Mutations in a nanobody against a VOC family protein

A tryptophan in a loop is the most distinctive residue of this site on a VOC family protein from Gammaproteobacteria. The target sequence may be one domain of the protein, and the binder is a 123-residue nanobody. All structures and binding effects described here are computed, and none has been measured. Numbering runs sequentially along each chain and follows no antibody scheme.

Target sequence: MVGSLGDCMASFAYVTLQVGDIPRVRDWYVEVVGLHLERETAGQIAVLRGEGGCRLCLESGPPVSEPSRVDLLFEVASVDETHARLVRRGATFWRGPTDELYGHRNAILFDPVGHKVEFFERLAET

Starting nanobody: QVQLVESGGGLAKPGGSLRLSCVATGTLDKIYKAGWYRQAPGKDRELVAEININGYTNYADSVKGRFTISRDDAKNAVYLQMSDLKSEDTAVYYCNIIDVKASFLSTSFTSYWGQGTRVTVSS

This is the structural model for those sequences.
Amino acid sequence: MVGSLGDCMASFAYVTLQVGDIPRVRDWYVEVVGLHLERETAGQIAVLRGEGGCRLCLESGPPVSEPSRVDLLFEVASVDETHARLVRRGATFWRGPTDELYGHRNAILFDPVGHKVEFFERLAET
Amino acid sequence: QVQLVESGGGLAKPGGSLRLSCVATGTLDKIYKAGWYRQAPGKDRELVAEININGYTNYADSVKGRFTISRDDAKNAVYLQMSDLKSEDTAVYYCNIIDVKASFLSTSFTSYWGQGTRVTVSS
Repeated sequence: MVGSLGDCMASFAYVTLQVGDIPRVRDWYVEVVGLHLERETAGQIAVLRGEGGCRLCLESGPPVSEPSRVDLLFEVASVDETHARLVRRGATFWRGPTDELYGHRNAILFDPVGHKVEFFERLAET
Repeated sequence: QVQLVESGGGLAKPGGSLRLSCVATGTLDKIYKAGWYRQAPGKDRELVAEININGYTNYADSVKGRFTISRDDAKNAVYLQMSDLKSEDTAVYYCNIIDVKASFLSTSFTSYWGQGTRVTVSS
């Protein structure tokens, strides 16, 4: 039996990105990644939620000039289907569906402000 | 080896136009972000304009509405169209390109700088 998480572990609740254009970035994550807008205060914050309950928070902030060293990974049922659908809708991927040595299949693109976003699926064991 | 070759600088009159070009030689994977910086004698280098991997731009307040940055990924090139030039635009202009390539579990970024091209605006 797994012990009580409240005693031993923190819950992972939010990742927050500071962006200069919340409506543009919000719409991208809704339309491209498939997150749901949970709540919003215009000009200040947008909270997006994925199917697994993890939340992405977009808040107003100055542009970031250096490349991010944090990757945002979103698990999907099929990377090939996701990639095909998004390409038909005009998305440009930095790298299309590829099998990785660590047992994932992934596809990679960048959000409007340059954050690396990855769709992945776990490959079956052999 | 990647080298940035800048061109298009020179002498201009107030109100005139120049177009700066920056072309990368050698092997790049993808331009993650590119920009133009300038440095006048005795001053710090300052950002003039930048453009990210998705084409979004950012400009210094002093050049907004007068300068336009653009990129051509097929040529590994970045351009700065300068219009309505003013004497305070006199400086050495430097191109910066940040390349992004895949590494084992993530991505790798490498920053390259050009040697500079001089722009002089005087009557």

The tryptophan is the target's Trp94, and the site also includes Phe110 on a strand, loops around Pro67 and Pro112, and Arg24 on a helix. All three binding loops of the nanobody, CDR1 to CDR3, reach this surface. Each mutant is made from the current lead, initially the starting design, and is compared with it.

Leucine in place of Ile98 and methionine in place of Phe109, both in the nanobody's CDR3, are together predicted to weaken binding greatly. The original side chains both rest against the target's Pro67, whose ring is a good partner for aliphatic and aromatic groups. The mutant cannot be placed reliably on the target, so its contacts are unknown, and this pair alone does not show which mutation is responsible.

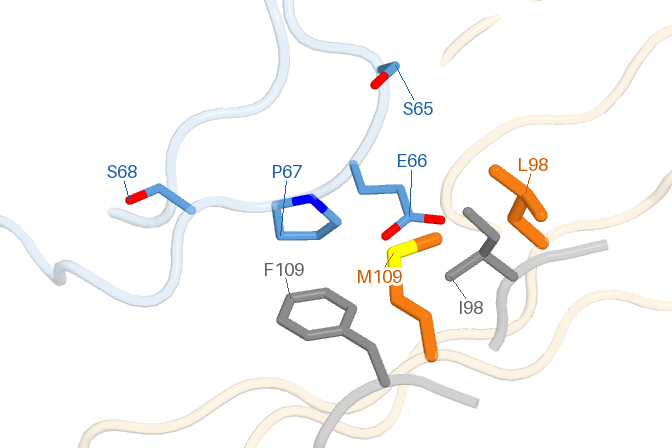
Leucine in place of Ile98 and methionine in place of Phe109 near the target's Ser65 to Ser68, with old side chains gray, new ones orange and target residues blue. Each close-up shows one of several predicted models, with close polar atoms joined by dashes; the discussion ignores those that don't recur across predictions.

With threonine in place of Ser106 in CDR3, predicted binding is about the same. Serine hydrogen-bonds to the target's Asp71, and threonine, which also carries a hydroxyl, keeps that bond and adds one to the target's Lys116. The added bond brings no evident benefit, and serine stays.

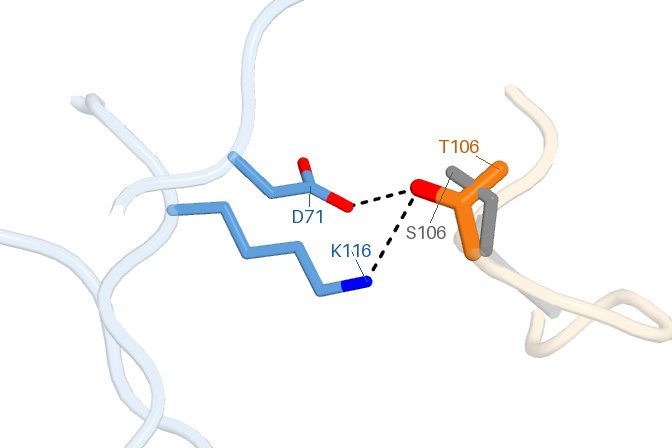
Threonine in place of Ser106, with the target's Asp71 and Lys116.

A CDR2 mutant with aspartate in place of Asn52 and leucine in place of Ile53 scores far below the current lead. Asn52 hydrogen-bonds to the backbone of the target's Pro112, and Ile53 lies against the target's Phe110. The mutant's position is uncertain. Aspartate lacks the amide that can donate a bond to a backbone carbonyl, and leucine branches at a different carbon, so either could be at fault.

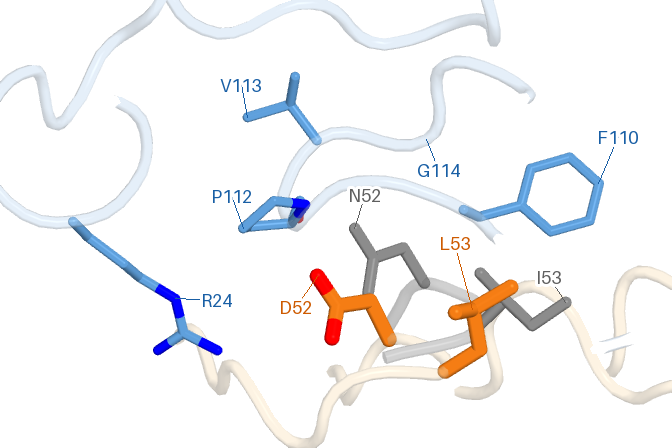
Aspartate in place of Asn52 and leucine in place of Ile53, with the target's Arg24, Phe110 and Pro112 to Gly114.

Alanine in place of Tyr56, also in CDR2, is predicted to bind much worse. The tyrosine lies against the target's Arg24 and Pro112, both of which pair well with an aromatic face. No dependable model of the mutant complex emerges, but a methyl group is presumably too small to cover them.

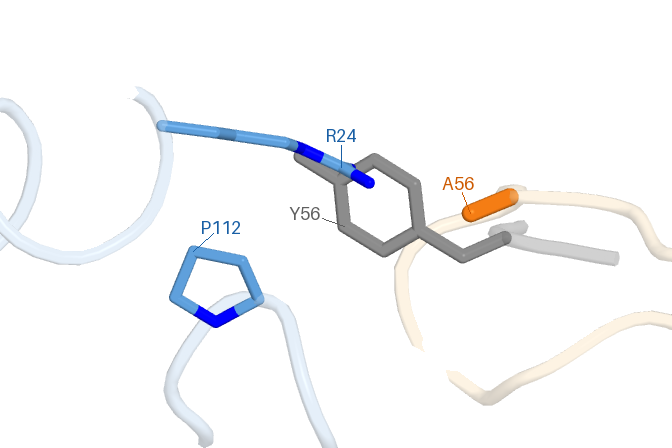
Alanine in place of Tyr56, with the target's Arg24 and Pro112.

Glutamate in place of Tyr56 is predicted to weaken binding sharply. An acid could in principle pair with the target's Arg24, yet the binding arrangement again becomes uncertain. Together with the alanine result, this suggests that the position needs a broad ring against Arg24 and Pro112, which an opposite charge does not replace.

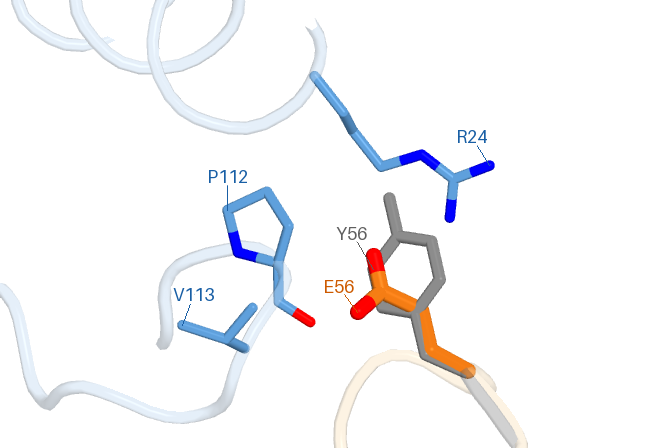
Glutamate in place of Tyr56, laid onto the earlier design's pose, with the target's Arg24, Pro112 and Val113.

On its own, leucine in place of Ile98 scores below the current lead. Isoleucine touches the target's Pro67, whereas the leucine mutant has no trustworthy placement. The two residues are equal in size and similarly hydrophobic, so shape probably matters. The loss is smaller than in the earlier pair, implying that methionine at position 109 adds a cost there.

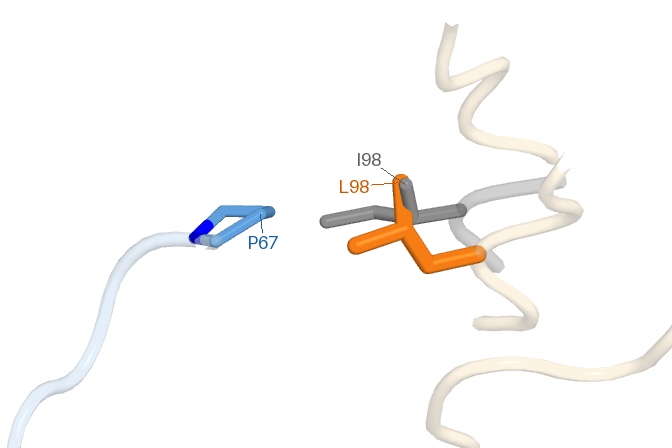
Leucine in place of Ile98, with the target's Pro67.

Serine in place of Lys30, in CDR1, is predicted to strengthen binding. The long lysine side chain lies against the target's Trp94, while serine forms a hydrogen bond with that residue. A short polar group may suit this spot better than a flexible charged chain. This mutant becomes the current lead.

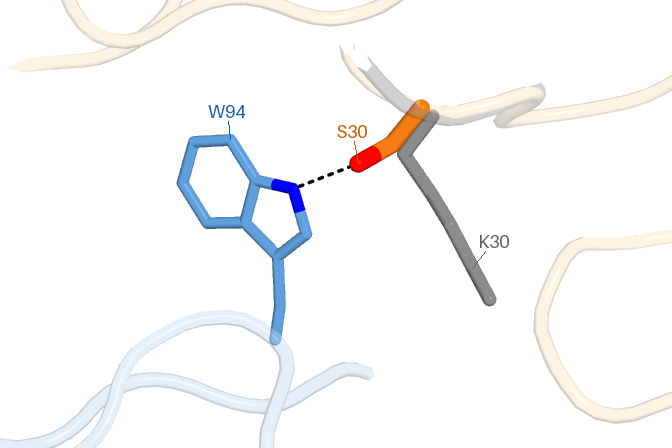
Serine in place of Lys30, with the target's Trp94.

Tryptophan in place of Tyr32 with arginine in place of Lys33, both in CDR1, scores above that lead. Tyrosine touches the target's Pro67, Phe110 and Gly114 and hydrogen-bonds to the Gly114 backbone. The larger tryptophan keeps all of this and extends to Ser65 and Glu66. Lysine at this stage bonds to the backbone of the target's Val64 and Ser65, while arginine keeps the Ser65 bond and also leans against that residue. The nanobody's Val100 gains contact with Phe110. Wider coverage of the target loop is a plausible explanation, though the credit cannot be divided. Both mutations are carried forward.

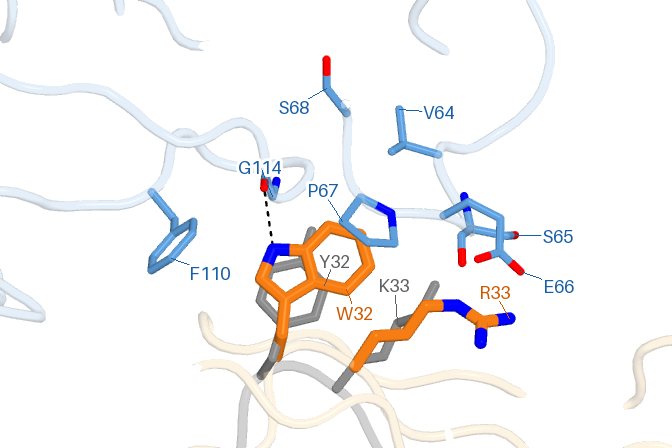
Tryptophan in place of Tyr32 and arginine in place of Lys33, with the target's Val64 to Ser68, Phe110 and Gly114.

Combining tyrosine in place of Asn54 in CDR2 with leucine in place of Phe104 in CDR3 is predicted to weaken binding severely. Asn54 hydrogen-bonds to the backbone of the target's Phe110 and Asp111, and Phe104 meets the target's Leu101. The mutant settles into no reliable arrangement. A bulky ring is unlikely to reproduce the bonds of a compact amide, but the smaller side chain at position 104 may also contribute.

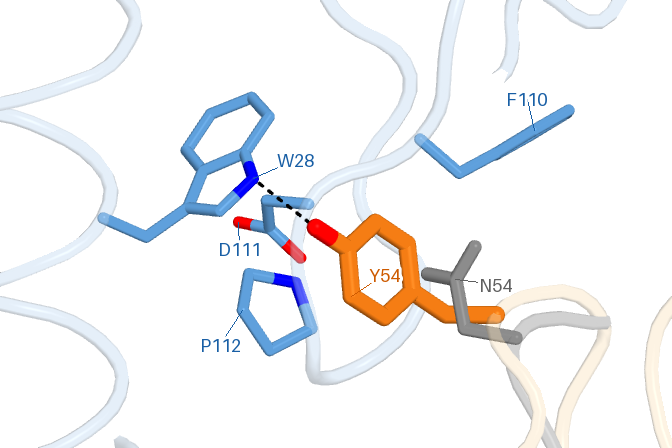
Tyrosine in place of Asn54, with the target's Trp28, Phe110, Asp111 and Pro112.

Methionine in place of Ser30 scores far below the current lead. It removes the hydroxyl from a residue that hydrogen-bonds to the target's Trp94, and the mutant cannot be positioned with confidence. Since serine is favored over both lysine and methionine, small size and polarity appear more useful here than a long chain beside the indole.

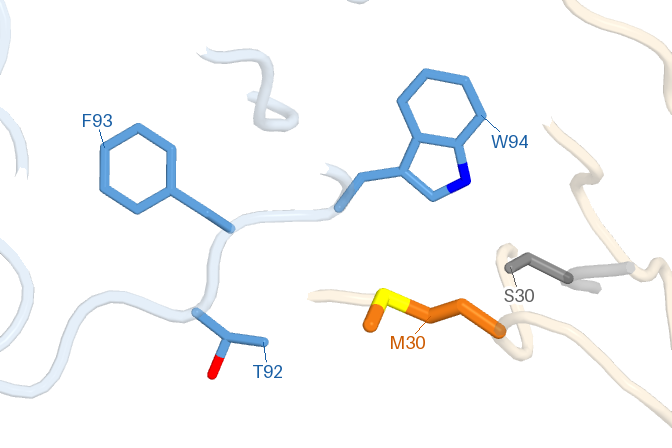
Methionine in place of Ser30, with the target's Thr92, Phe93 and Trp94.

Valine in place of Glu50, in CDR2, leaves predicted binding essentially unchanged. Glutamate hydrogen-bonds to the target's Ser65, while valine makes no persistent contact. Elsewhere, the nanobody's Ser30 comes to rest against Trp94, and its Trp32 against Val64. The glutamate's bond seems dispensable, or is offset by these adjustments, and the current lead keeps Glu50.

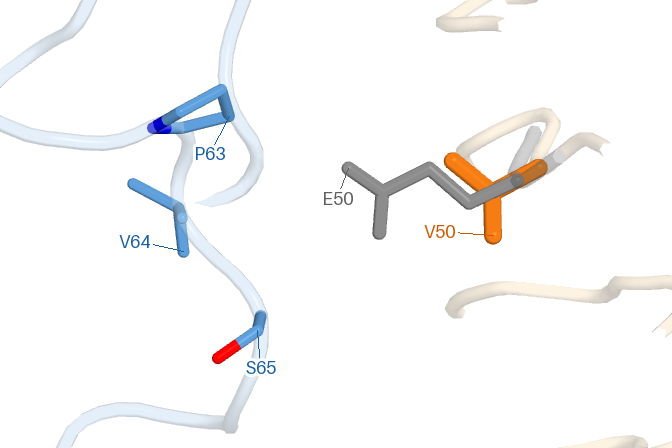
Valine in place of Glu50, with the target's Pro63, Val64 and Ser65.

The mutant with tyrosine in place of Phe109 is predicted to bind better. Both rings lie against the target's Pro67, and no new hydrogen bond appears, so the contacts do not explain the gain. Unlike the methionine tried earlier, tyrosine preserves an aromatic face for the proline. This mutant is now the current lead.

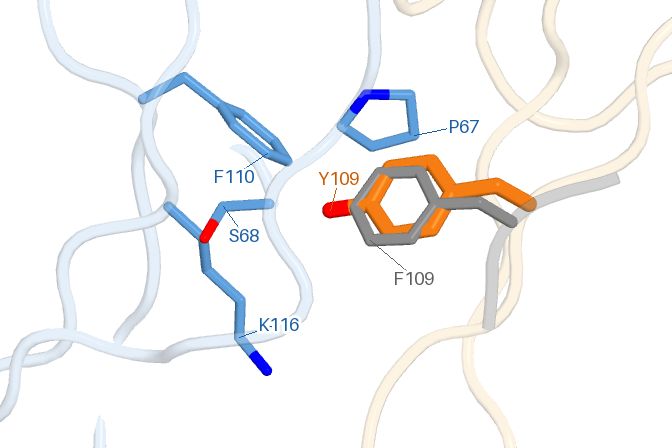
Tyrosine in place of Phe109, with the target's Pro67, Ser68, Phe110 and Lys116.

Tyrosine in place of Trp32, paired with glycine in place of Asn54, is predicted to bind far worse. Tyrosine retains the target's Pro67, Phe110 and Gly114 but gives up Val64, Ser65 and Glu66. Glycine loses the bonds to the Phe110 and Asp111 backbone, and its own backbone bonds to the target's Arg24 instead. The nanobody's Asn52 gains a bond to the Val113 backbone and its Ala102 touches Trp94, while Glu50 releases Ser65. The new contacts apparently fail to compensate, although the two mutations cannot be judged separately.

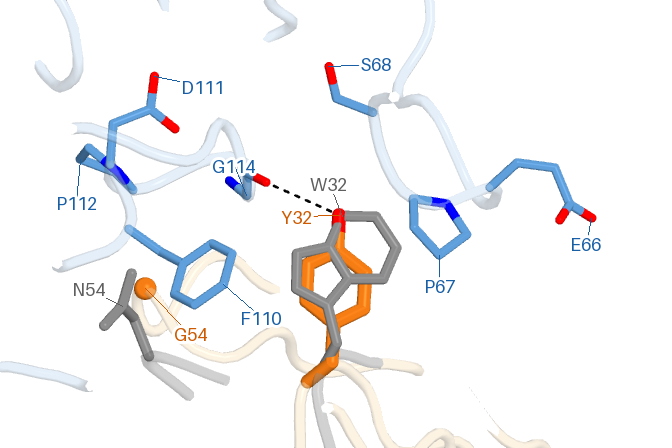
Tyrosine in place of Trp32 and glycine in place of Asn54, with the target's Glu66 to Ser68, Phe110 to Pro112 and Gly114.

Proline in place of Ile53 is predicted to weaken binding greatly. Isoleucine offers a branched hydrophobic surface to the target's Phe110, and the proline mutant yields no credible bound position. Proline has less reach and constrains the backbone, which may both spoil that fit and disturb the neighboring Asn52 and Asn54.

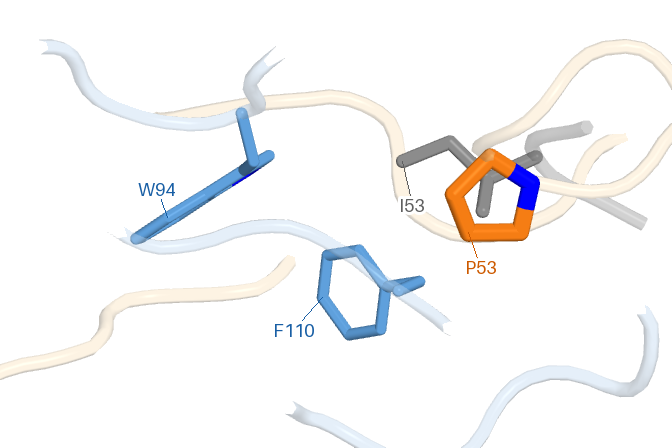
Proline in place of Ile53, with the target's Trp94 and Phe110.

Tyrosine in place of Ile53 scores far below the current lead. The ring still touches the target's Phe110, reaches Thr92 and Trp94, and the residue hydrogen-bonds to the backbone of Thr92 and Phe110. However, the nanobody shifts. Its Trp32 gains Trp94, its Arg33 bonds to the Val64 backbone and its Asn54 touches Thr92, but Ser30 loses its bond to Trp94, and Trp32 loses both Ser65 and its bond to Gly114. A larger residue probably makes its extra contacts at the expense of CDR1. With the proline result, this points to a close requirement for size and shape.

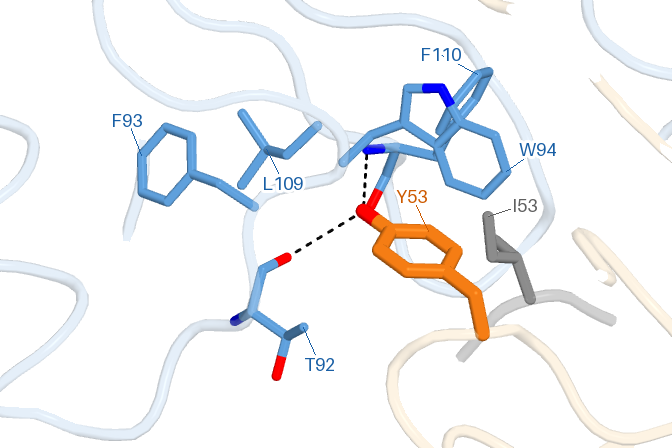
Tyrosine in place of Ile53, with the target's Thr92 to Trp94, Leu109 and Phe110.

Introducing isoleucine in place of Arg33 and glutamate in place of Tyr56 gives a mutant predicted to bind much worse. In the current lead, Arg33 touches the target's Ser65 and bonds to its backbone, while Tyr56 covers Arg24, Pro112 and Val113 and hydrogen-bonds to Asp21. The mutant's contacts cannot be assigned reliably. Glutamate was already very costly alone and would bring a like charge toward Asp21, so the result says little about isoleucine.

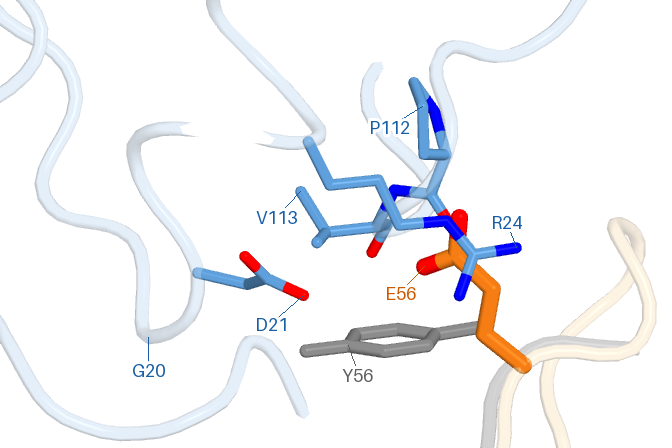
Glutamate in place of Tyr56, laid onto the earlier design's pose, with the target's Gly20, Asp21, Arg24, Pro112 and Val113.

Tyrosine in place of Glu50 is predicted to weaken binding. The hydrogen bond to the target's Ser65 gives way to contact with Pro63. The nanobody's Arg33 gains a bond to the Val64 backbone, but its Trp32 leaves Ser65 and its Phe104 leaves Leu101. Because valine gives up the same hydrogen bond without evident cost, the bulk of the ring is the likelier cause.

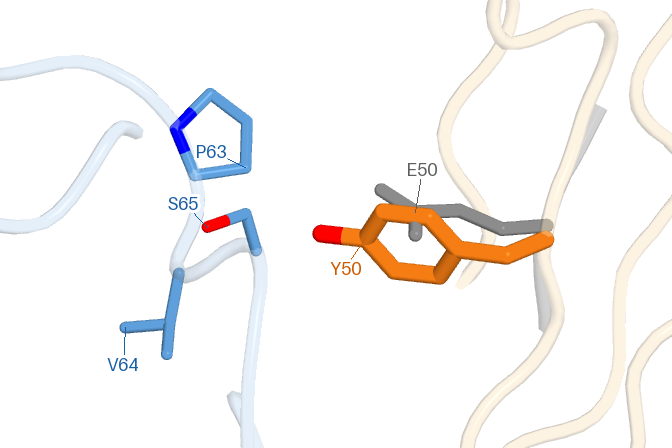
Tyrosine in place of Glu50, with the target's Pro63, Val64 and Ser65.

The best design overall carries serine in place of Lys30, tryptophan in place of Tyr32, arginine in place of Lys33 and tyrosine in place of Phe109. It is predicted to bind far better than the starting nanobody, and its modelled interface is of moderate confidence.

Final nanobody: QVQLVESGGGLAKPGGSLRLSCVATGTLDSIWRAGWYRQAPGKDRELVAEININGYTNYADSVKGRFTISRDDAKNAVYLQMSDLKSEDTAVYYCNIIDVKASFLSTSYTSYWGQGTRVTVSS

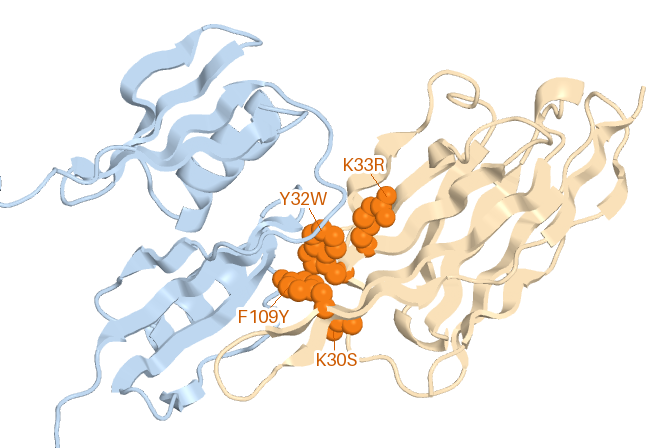
The whole final complex, with the target pale blue, the nanobody pale orange and the side chains that differ from the start as orange spheres.

Against this target, the predictions favor well-fitted rings and branched side chains on the prolines and Phe110, flanked by hydrogen bonds to the target's backbone. The target's Pro67 is best served by tyrosine at nanobody position 109 and isoleucine at 98. Tryptophan at 32 and arginine at 33, supported only as a pair, cover the target's Val64 to Pro67 loop, with the tryptophan also reaching Phe110 and Gly114. Beside the target's Trp94, position 30 favors a small polar serine. In CDR2, isoleucine at 53 suits the target's Phe110, and tyrosine at 56 suits Arg24 and Pro112. The asparagines at 52 and 54 bond to the target's backbone from Phe110 to Pro112 and seem worth keeping, though neither is mutated alone.

Valine at position 50 and threonine at 106 are tolerated without predicted gain. The predictions disfavor long side chains at 30, a bulky ring at 50, proline or tyrosine at 53, alanine or glutamate at 56, and leucine at 98. They also caution against valuing a new contact for its own sake, particularly when it displaces contacts that CDR1 already makes.